The target is a bacterial P-II family nitrogen regulator.

Target sequence: MKLLVFILNKEEHLEEILEAFLELNIKGATILDSVGMGSILARDIPIFAGFKNLLQGSRTANKTILTVLPDRLVESAVKAVEQIVGSLEDPGNGLMFVLDIEKVFGLSKAF

Starting antibody Fv, with its heavy (H:) and light (L:) chains each numbered sequentially: VH: QVQLVQSGAEMKKPGSSVKVSCKASGGTSRSSRDDWVRQAPGQGLEWMGGIRLHPGRPKYAEKFQGRLTITADRATNTAYMELSSLRFEDTAIYYCARSTFSPKVPFVLQYWGQGTLVTVSS VL: DIVMTQSPLSLPVTPGEPASISCRSNQSLQLSSTSSDLNWYLQRPGQSPQVLIYFAYKRAPGVPDRFSGSGSGTDFTLKISRVEAEDVGVYYCMQDRGQQYTFGPGTKVDIK

The predicted pose of the binder on its target:
Amino acid sequence: MKLLVFILNKEEHLEEILEAFLELNIKGATILDSVGMGSILARDIPIFAGFKNLLQGSRTANKTILTVLPDRLVESAVKAVEQIVGSLEDPGNGLMFVLDIEKVFGLSKAF
Amino acid sequence: QVQLVQSGAEMKKPGSSVKVSCKASGGTSRSSRDDWVRQAPGQGLEWMGGIRLHPGRPKYAEKFQGRLTITADRATNTAYMELSSLRFEDTAIYYCARSTFSPKVPFVLQYWGQGTLVTVSS
Amino acid sequence: DIVMTQSPLSLPVTPGEPASISCRSNQSLQLSSTSSDLNWYLQRPGQSPQVLIYFAYKRAPGVPDRFSGSGSGTDFTLKISRVEAEDVGVYYCMQDRGQQYTFGPGTKVDIK
């Protein structure tokens, strides 16, 4: 089992990603509200206030998607996200990483 | 079991526009993406652009940006392409193709239409 | 943009013998340690294209096991272990990294 973590910058893609996961038989995910360090610094430190104005109209928070999936589905999940948001090597499309899970408890809720 | 049926051949003059339809039948998915690929006589395949049926947001190859419009009607399971300002070099067979996020055959252009010949001549 | 090249562009073959087609991209197509955003299509004469290989090495359902894909990063190969008469056509590699797709120029496989 792997834990897939995707930090989604463009919230408009969330529904597409969750629907793609369902089509891939990824049974569930947990979505967290999150904020990046740059967003906090621009809001709370006056020297960064100009950056906040340049980002006018952008949500300063992002979403973090957590899902536990079988190893065999990891490539498909990564590919699905890439096809929805664009290449993850391009700036601004988000950050994804995948972790090994030693043990899983409460599997019926996660999947 | 998905079948893609395209609209019929078109004869067009330079400077005009063409609209080609691609209707899918059989199984359908909200995750489906329809892509347009053309092939000029004696030439290779050229990807033009595509659209995910949900939310219906198109993407275009840079070469066609500004001339190509791709739309989809999810209620009728039909995608459309419209290519404007036609030139002689736009003479080609235009294919639609469909992919889905399926565990069995993910992310590939698995289903192809029969092609639509568009001839641009004066 | 990602540029795809293929070699050779024309490949005359004798039935029963192996064939090999190379594809190269100007940027890495690596998705994971084992797979890349690289697919292979066959267009038989008078037909629409059909998918053979995806993720660089996985055969699509119904594709005979005489077809195999390999490679990673920027260099990829399609092999036919024993060519049959039905394998005549044009073979295209295609990158599908993200939302922008590019086909290679194609390799025409024909009987000598």

Nothing here is measured in a lab; every structure and every outcome is a computed prediction.

## Design 1

Q: Would tyrosine in place of L:Asp37 be predicted to bind less well than the starting template?

A: No, it is predicted to bind better, and it becomes the template. In CDR-L1, the aspartate forms a salt bridge with target Lys79 but sits near the like charge of Glu82. Tyrosine lies against both and hydrogen-bonds to Glu82. Relieving repulsion while adding surface probably outweighs the lost bridge.

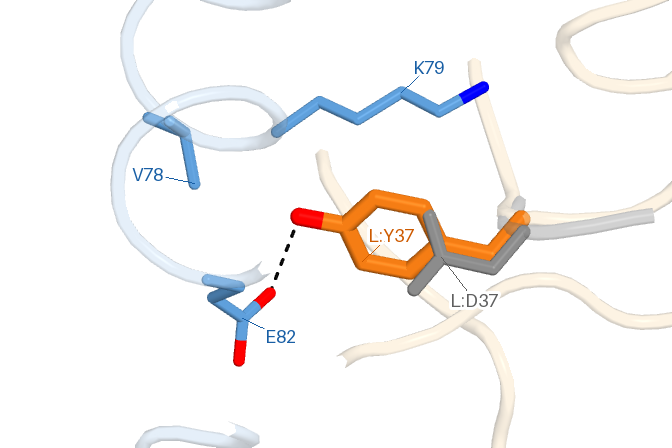
Tyrosine in place of L:Asp37 by target Val78, Lys79 and Glu82, with the old side chain gray, the new orange and the target's residues blue. Each close-up shows one of several predicted models, with close polar atoms joined by dashes; a bond that most other predictions lack is treated as absent in the text.

## Design 2

Q: My budget covers only predicted improvements. Do arginine in place of H:Pro55 and leucine in place of H:Phe101 qualify together?

A: They qualify; predicted binding goes up, and both join the template. In CDR-H2, arginine keeps proline's contact with target Glu16 and adds salt bridges to Glu15 and Glu19. In CDR-H3, leucine covers the same hydrophobic patch as phenylalanine: target Ala20, Leu24 and Ala80. Neither mutation can be credited alone.

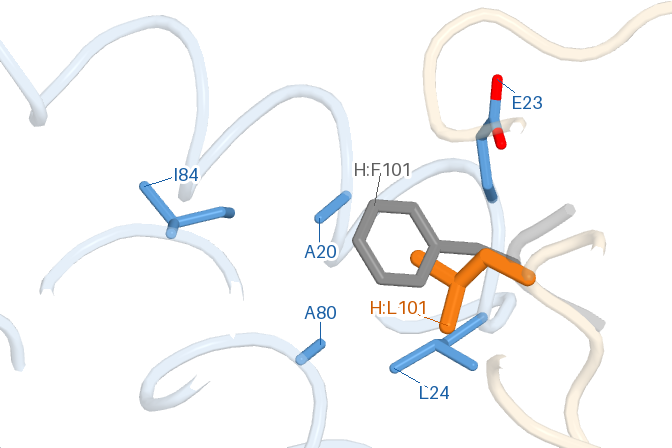
Leucine in place of H:Phe101 by target Ala20, Glu23, Leu24, Ala80 and Ile84.

## Design 3

Q: Could you tell me whether arginine in place of L:Ser35 gains or loses predicted affinity?

A: It loses predicted affinity, so the template stays. This CDR-L1 serine hydrogen-bonds to target Glu75. Arginine makes a salt bridge instead, but L:Thr34 and L:Lys58 lose their bonds to that glutamate, suggesting that it displaces existing partners.

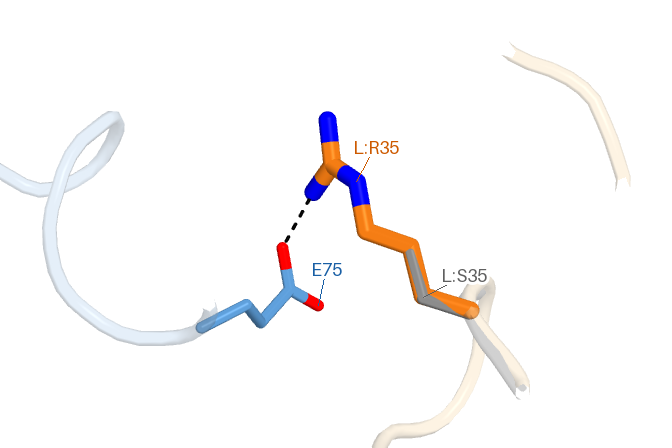
Arginine in place of L:Ser35 by target Glu75.

## Design 4

Q: If built, would a design with tyrosine in place of H:Arg55 be expected to beat the template?

A: Probably not; they are predicted to be even, and arginine stays. Tyrosine gives up the salt bridges to target Glu15 and Glu19, but still touches Glu16 and hydrogen-bonds to Glu19. Positive charge seems optional here.

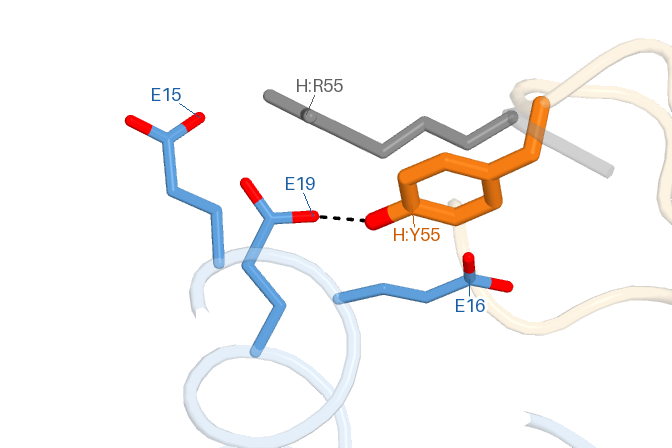
Tyrosine in place of H:Arg55 by target Glu15, Glu16 and Glu19.

## Design 5

Q: Would tyrosine in place of H:Pro106, with asparagine in place of L:Ser35, be predicted to bind less well?

A: Yes, far less well in the prediction, and both are dropped. The CDR-H3 proline rests against target Ser76 and makes a backbone hydrogen bond with Lys79, whereas tyrosine finds no lasting contact. Asparagine preserves serine's bond to target Glu75. Losing proline's rigid fit is a plausible cause, but the mutations are not separated.

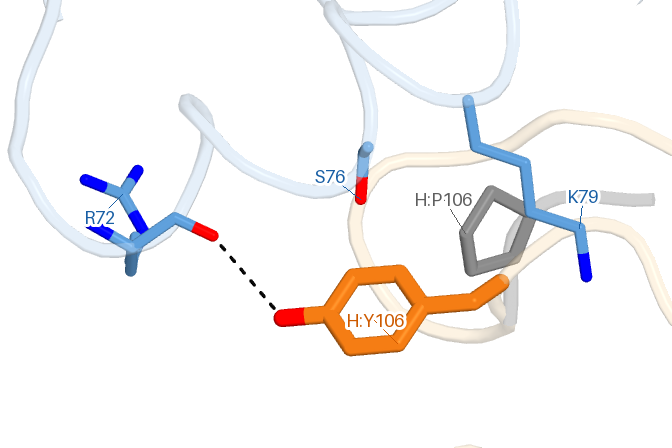
Tyrosine in place of H:Pro106 by target Arg72, Ser76 and Lys79.

## Design 6

Q: With funds only for predicted gains, does threonine in place of H:Phe107 qualify?

A: It doesn't; predicted binding is flat, and the template stands. This CDR-H3 position keeps its backbone bond to target Lys79 and its contact with Gln83. Threonine loses Ala80 but hydrogen-bonds to Gln83, which may compensate.

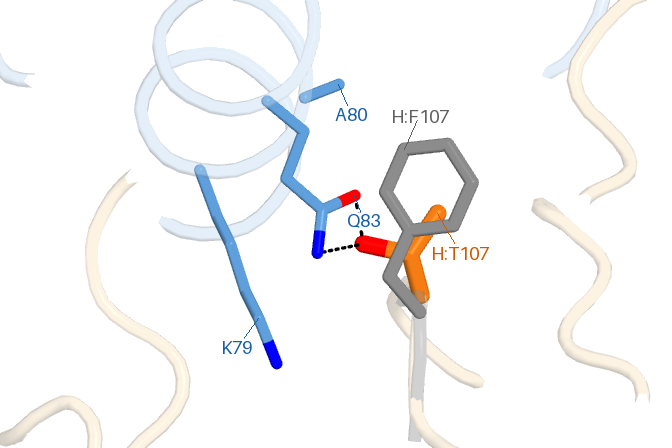
Threonine in place of H:Phe107 by target Lys79, Ala80 and Gln83.

## Design 7

Q: Does glutamine in place of L:Asp96 gain or lose predicted affinity?

A: It loses predicted affinity and is set aside. In CDR-L3, the salt bridge to target Lys79 becomes a neutral hydrogen bond with some packing. H:Phe107 also loses its backbone bond to Lys79, and H:Arg33 its bond to target Gln83. Glutamine apparently offers too little in exchange.

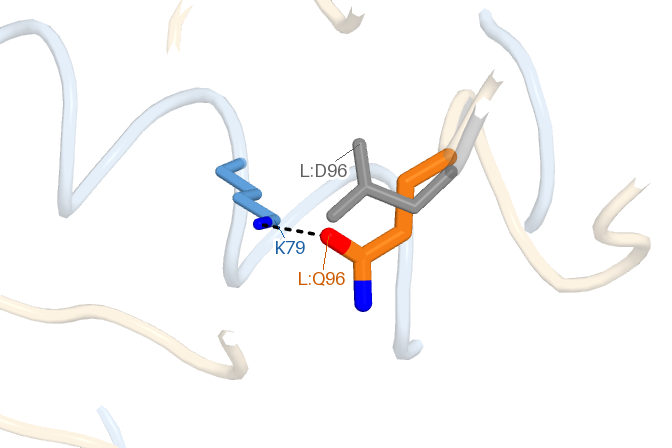
Glutamine in place of L:Asp96 by target Lys79.

## Design 8

Q: Would lysine in place of L:Arg97, with arginine in place of L:Gln99, be expected to beat the template?

A: Probably not; the pair is predicted to fall short, and neither is kept. In CDR-L3, lysine retains the salt bridge to target Glu89 but loses the one to Glu82. The glutamine hydrogen-bonds to the backbone of target Gln83 and Ile84, while its replacement only grazes Asp90. Either loss could be responsible.

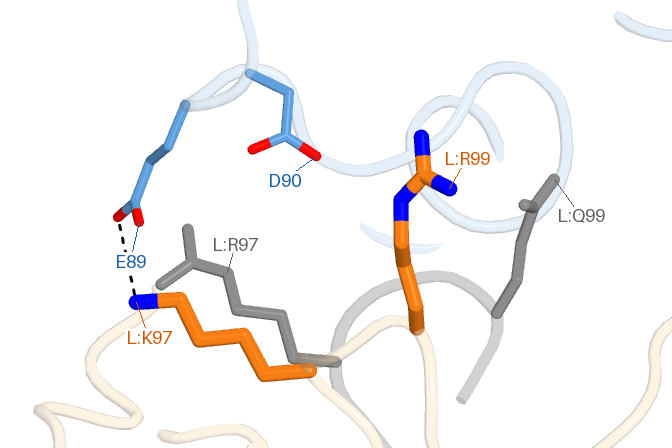
Lysine in place of L:Arg97 and arginine in place of L:Gln99 by target Glu89 and Asp90, with the old binder laid onto the new pose.

## Design 9

Q: Would isoleucine in place of H:Gly56 be predicted to bind less well?

A: No, about as well by prediction, so glycine stays. This CDR-H2 glycine only brushes target Glu16, and isoleucine makes no consistent contact. The position seems peripheral.

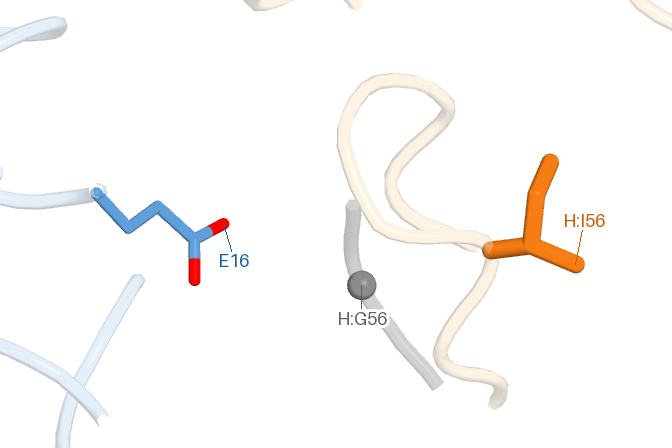
Isoleucine in place of H:Gly56 by target Glu16.

## Design 10

Q: I can afford only predicted improvements. Do glutamate in place of H:Pro103 and threonine in place of L:Ser32 qualify together?

A: They don't; predicted binding is flat, and neither is adopted. In CDR-H3, glutamate keeps proline's contacts with target Leu24, Leu73 and Ser76, adding a hydrogen bond to Asn25 and a salt bridge to Arg72. In CDR-L1, threonine loses serine's bond to target Glu75, and L:Thr34 loses its own. Gains and losses may cancel.

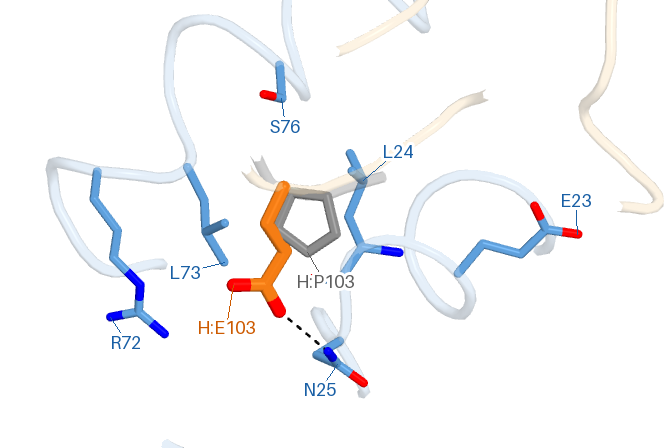
Glutamate in place of H:Pro103 by target Glu23, Leu24, Asn25, Arg72, Leu73 and Ser76.

## Design 11

Q: Could you tell me whether tryptophan in place of L:Asp96 gains or loses predicted affinity?

A: Neither gain nor loss is predicted, and aspartate stays. Tryptophan trades the salt bridge to target Lys79 for packing and a backbone hydrogen bond. Its broad ring may compensate where glutamine cannot, so the charge appears replaceable.

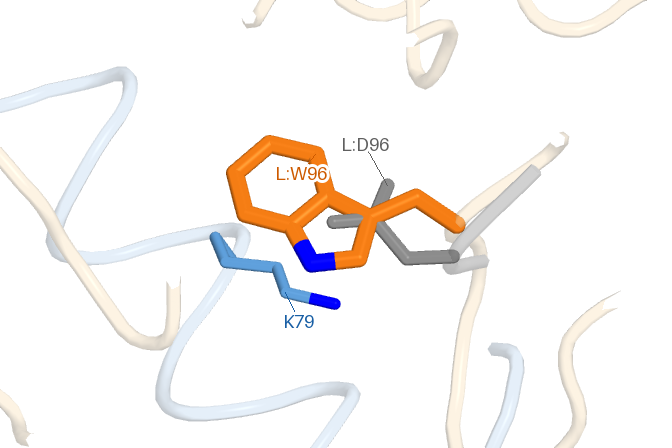
Tryptophan in place of L:Asp96 by target Lys79.

## Design 12

Q: If built, would isoleucine in place of H:Phe107 be expected to beat the template?

A: Probably not; the prediction is a tie, leaving the template unchanged. Like threonine, isoleucine loses target Ala80 but keeps the backbone bond to Lys79 and the contact with Gln83. These shared contacts seem to matter more than the aromatic ring.

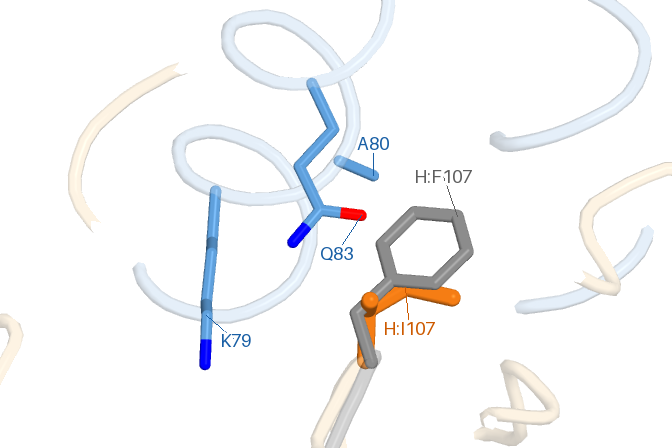
Isoleucine in place of H:Phe107 by target Lys79, Ala80 and Gln83.

## Design 13

Q: Would glutamate in place of L:Gly98 be predicted to bind less well?

A: Yes, predicted binding is weaker, so glycine stays. The backbone bond from this CDR-L3 position to target Gln83 survives, and the contacts do not explain the drop. The loop may need glycine's flexibility, or negative charge may be unwelcome near target Glu82.

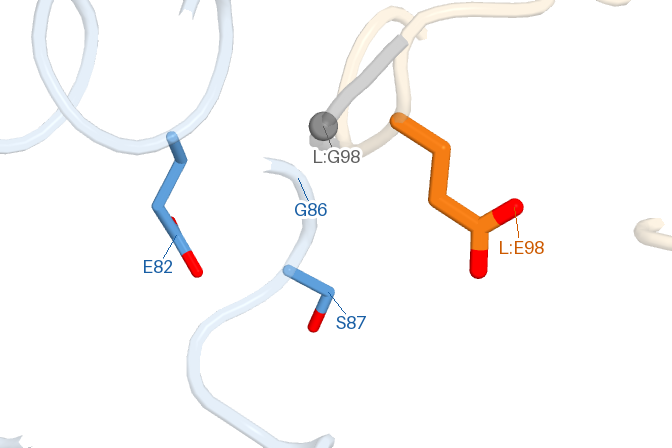
Glutamate in place of L:Gly98 by target Glu82, Gly86 and Ser87.

## Design 14

Q: On a budget reserved for predicted gains, does leucine in place of H:Arg33 qualify?

A: It doesn't; predicted binding is level, and the template holds. In CDR-H1, a hydrogen bond to target Gln83 gives way to nonpolar contact. L:Gly98 and L:Tyr101 also lose their bonds to Gln83, while H:Arg52 gains one, suggesting an adaptable network.

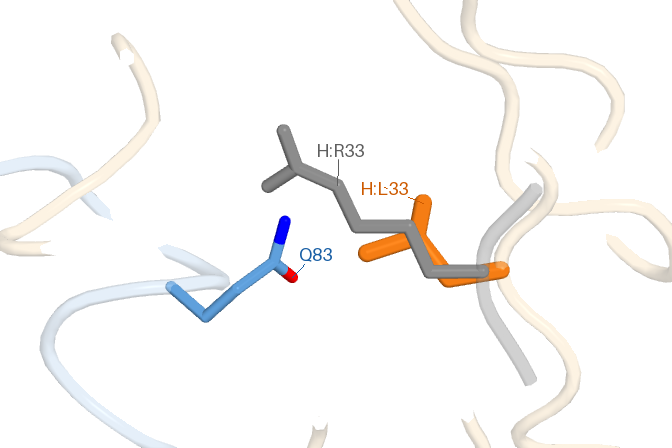
Leucine in place of H:Arg33 by target Gln83.

## Design 15

Q: Does aspartate in place of L:Ser35 gain or lose predicted affinity?

A: It loses predicted affinity and is discarded. Serine's hydrogen bond gives way to a negative charge beside target Glu75. As with arginine, L:Thr34 and L:Lys58 lose their bonds to that glutamate, so either charge seems to disturb the cluster.

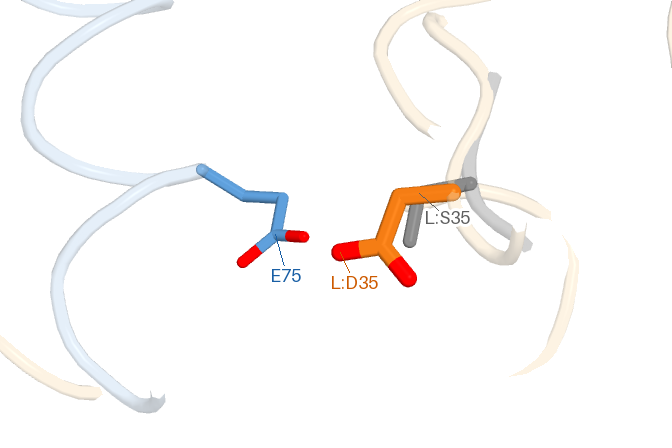
Aspartate in place of L:Ser35 by target Glu75.

## Design 16

Q: If built, would tryptophan in place of H:Arg52 be expected to beat the template?

A: Probably not; it is predicted to fall short, and arginine stays. This CDR-H2 arginine links target Glu16, through a salt bridge, with the backbone of Gln83. Tryptophan leans against Gln83 and Ile84 but makes neither bond, and H:Pro103 and H:Pro106 lose backbone bonds too. Bulk seems a poor substitute for that polar link.

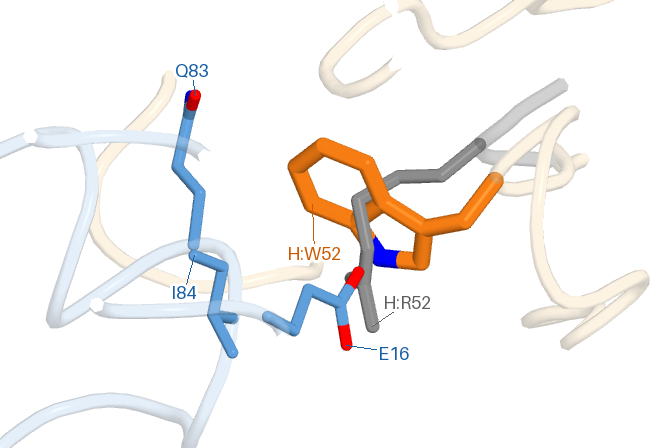
Tryptophan in place of H:Arg52 by target Glu16, Gln83 and Ile84.

## Design 17

Q: Would alanine in place of L:Ser35 be predicted to bind less well?

A: No, about as well by prediction, and serine stays. Alanine touches target Glu75 without a hydrogen bond, while L:Thr34 and L:Lys58 keep their bonds. Being small and neutral appears more important than the hydroxyl.

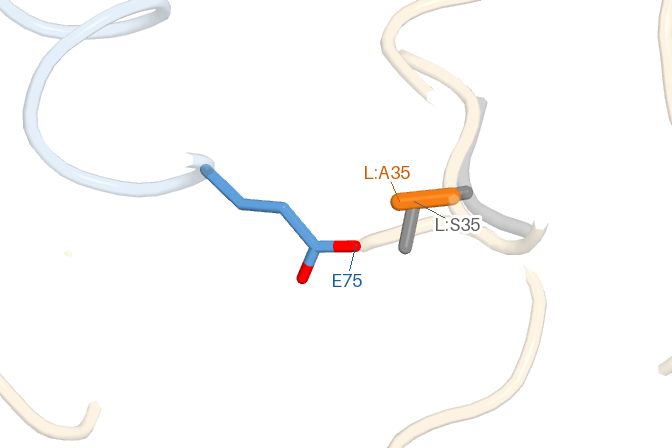
Alanine in place of L:Ser35 by target Glu75.

## What the target wants

The best overall is Design 2, carrying L:Tyr37, H:Arg55 and H:Leu101. It is predicted to bind far better than the start, with moderate confidence in the modelled interface.

Final sequence: VH: QVQLVQSGAEMKKPGSSVKVSCKASGGTSRSSRDDWVRQAPGQGLEWMGGIRLHRGRPKYAEKFQGRLTITADRATNTAYMELSSLRFEDTAIYYCARSTLSPKVPFVLQYWGQGTLVTVSS VL: DIVMTQSPLSLPVTPGEPASISCRSNQSLQLSSTSSYLNWYLQRPGQSPQVLIYFAYKRAPGVPDRFSGSGSGTDFTLKISRVEAEDVGVYYCMQDRGQQYTFGPGTKVDIK

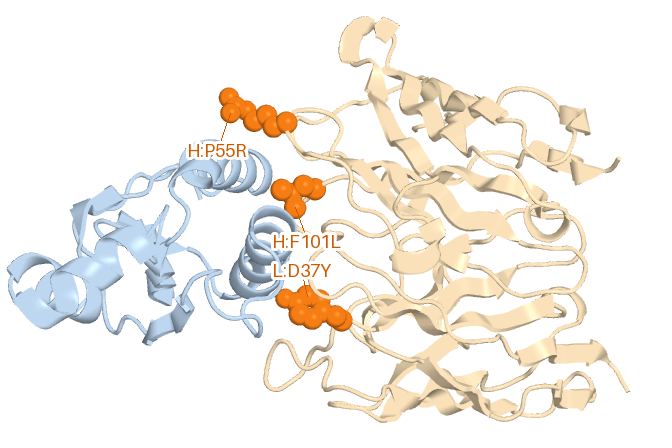
The final complex, with the target pale blue, the binder pale orange and the side chains that differ from the start as orange spheres.

The predictions favor polar partners for the target's glutamates around a hydrophobic contact. H:Arg52 engages target Glu16, with arginine or tyrosine at H:55 reaching Glu19. H:Leu101 covers target Ala20, Leu24 and Ala80. Target Lys79 and Glu82 suit tyrosine at L:37, the only improvement traced to a single mutation, and Lys79 accepts aspartate or tryptophan at L:96. Target Glu75 suits a small, neutral L:35 that leaves L:Thr34 and L:Lys58 engaged. H:33, H:56 and H:107 tolerate the changes tried.

The predictions also favor keeping H:Pro106, L:Arg97 and L:Gln99, though that evidence comes from paired mutations. They weigh against either charge at L:35, aspartate at L:37, glutamine at L:96, glutamate at L:98 and tryptophan at H:52.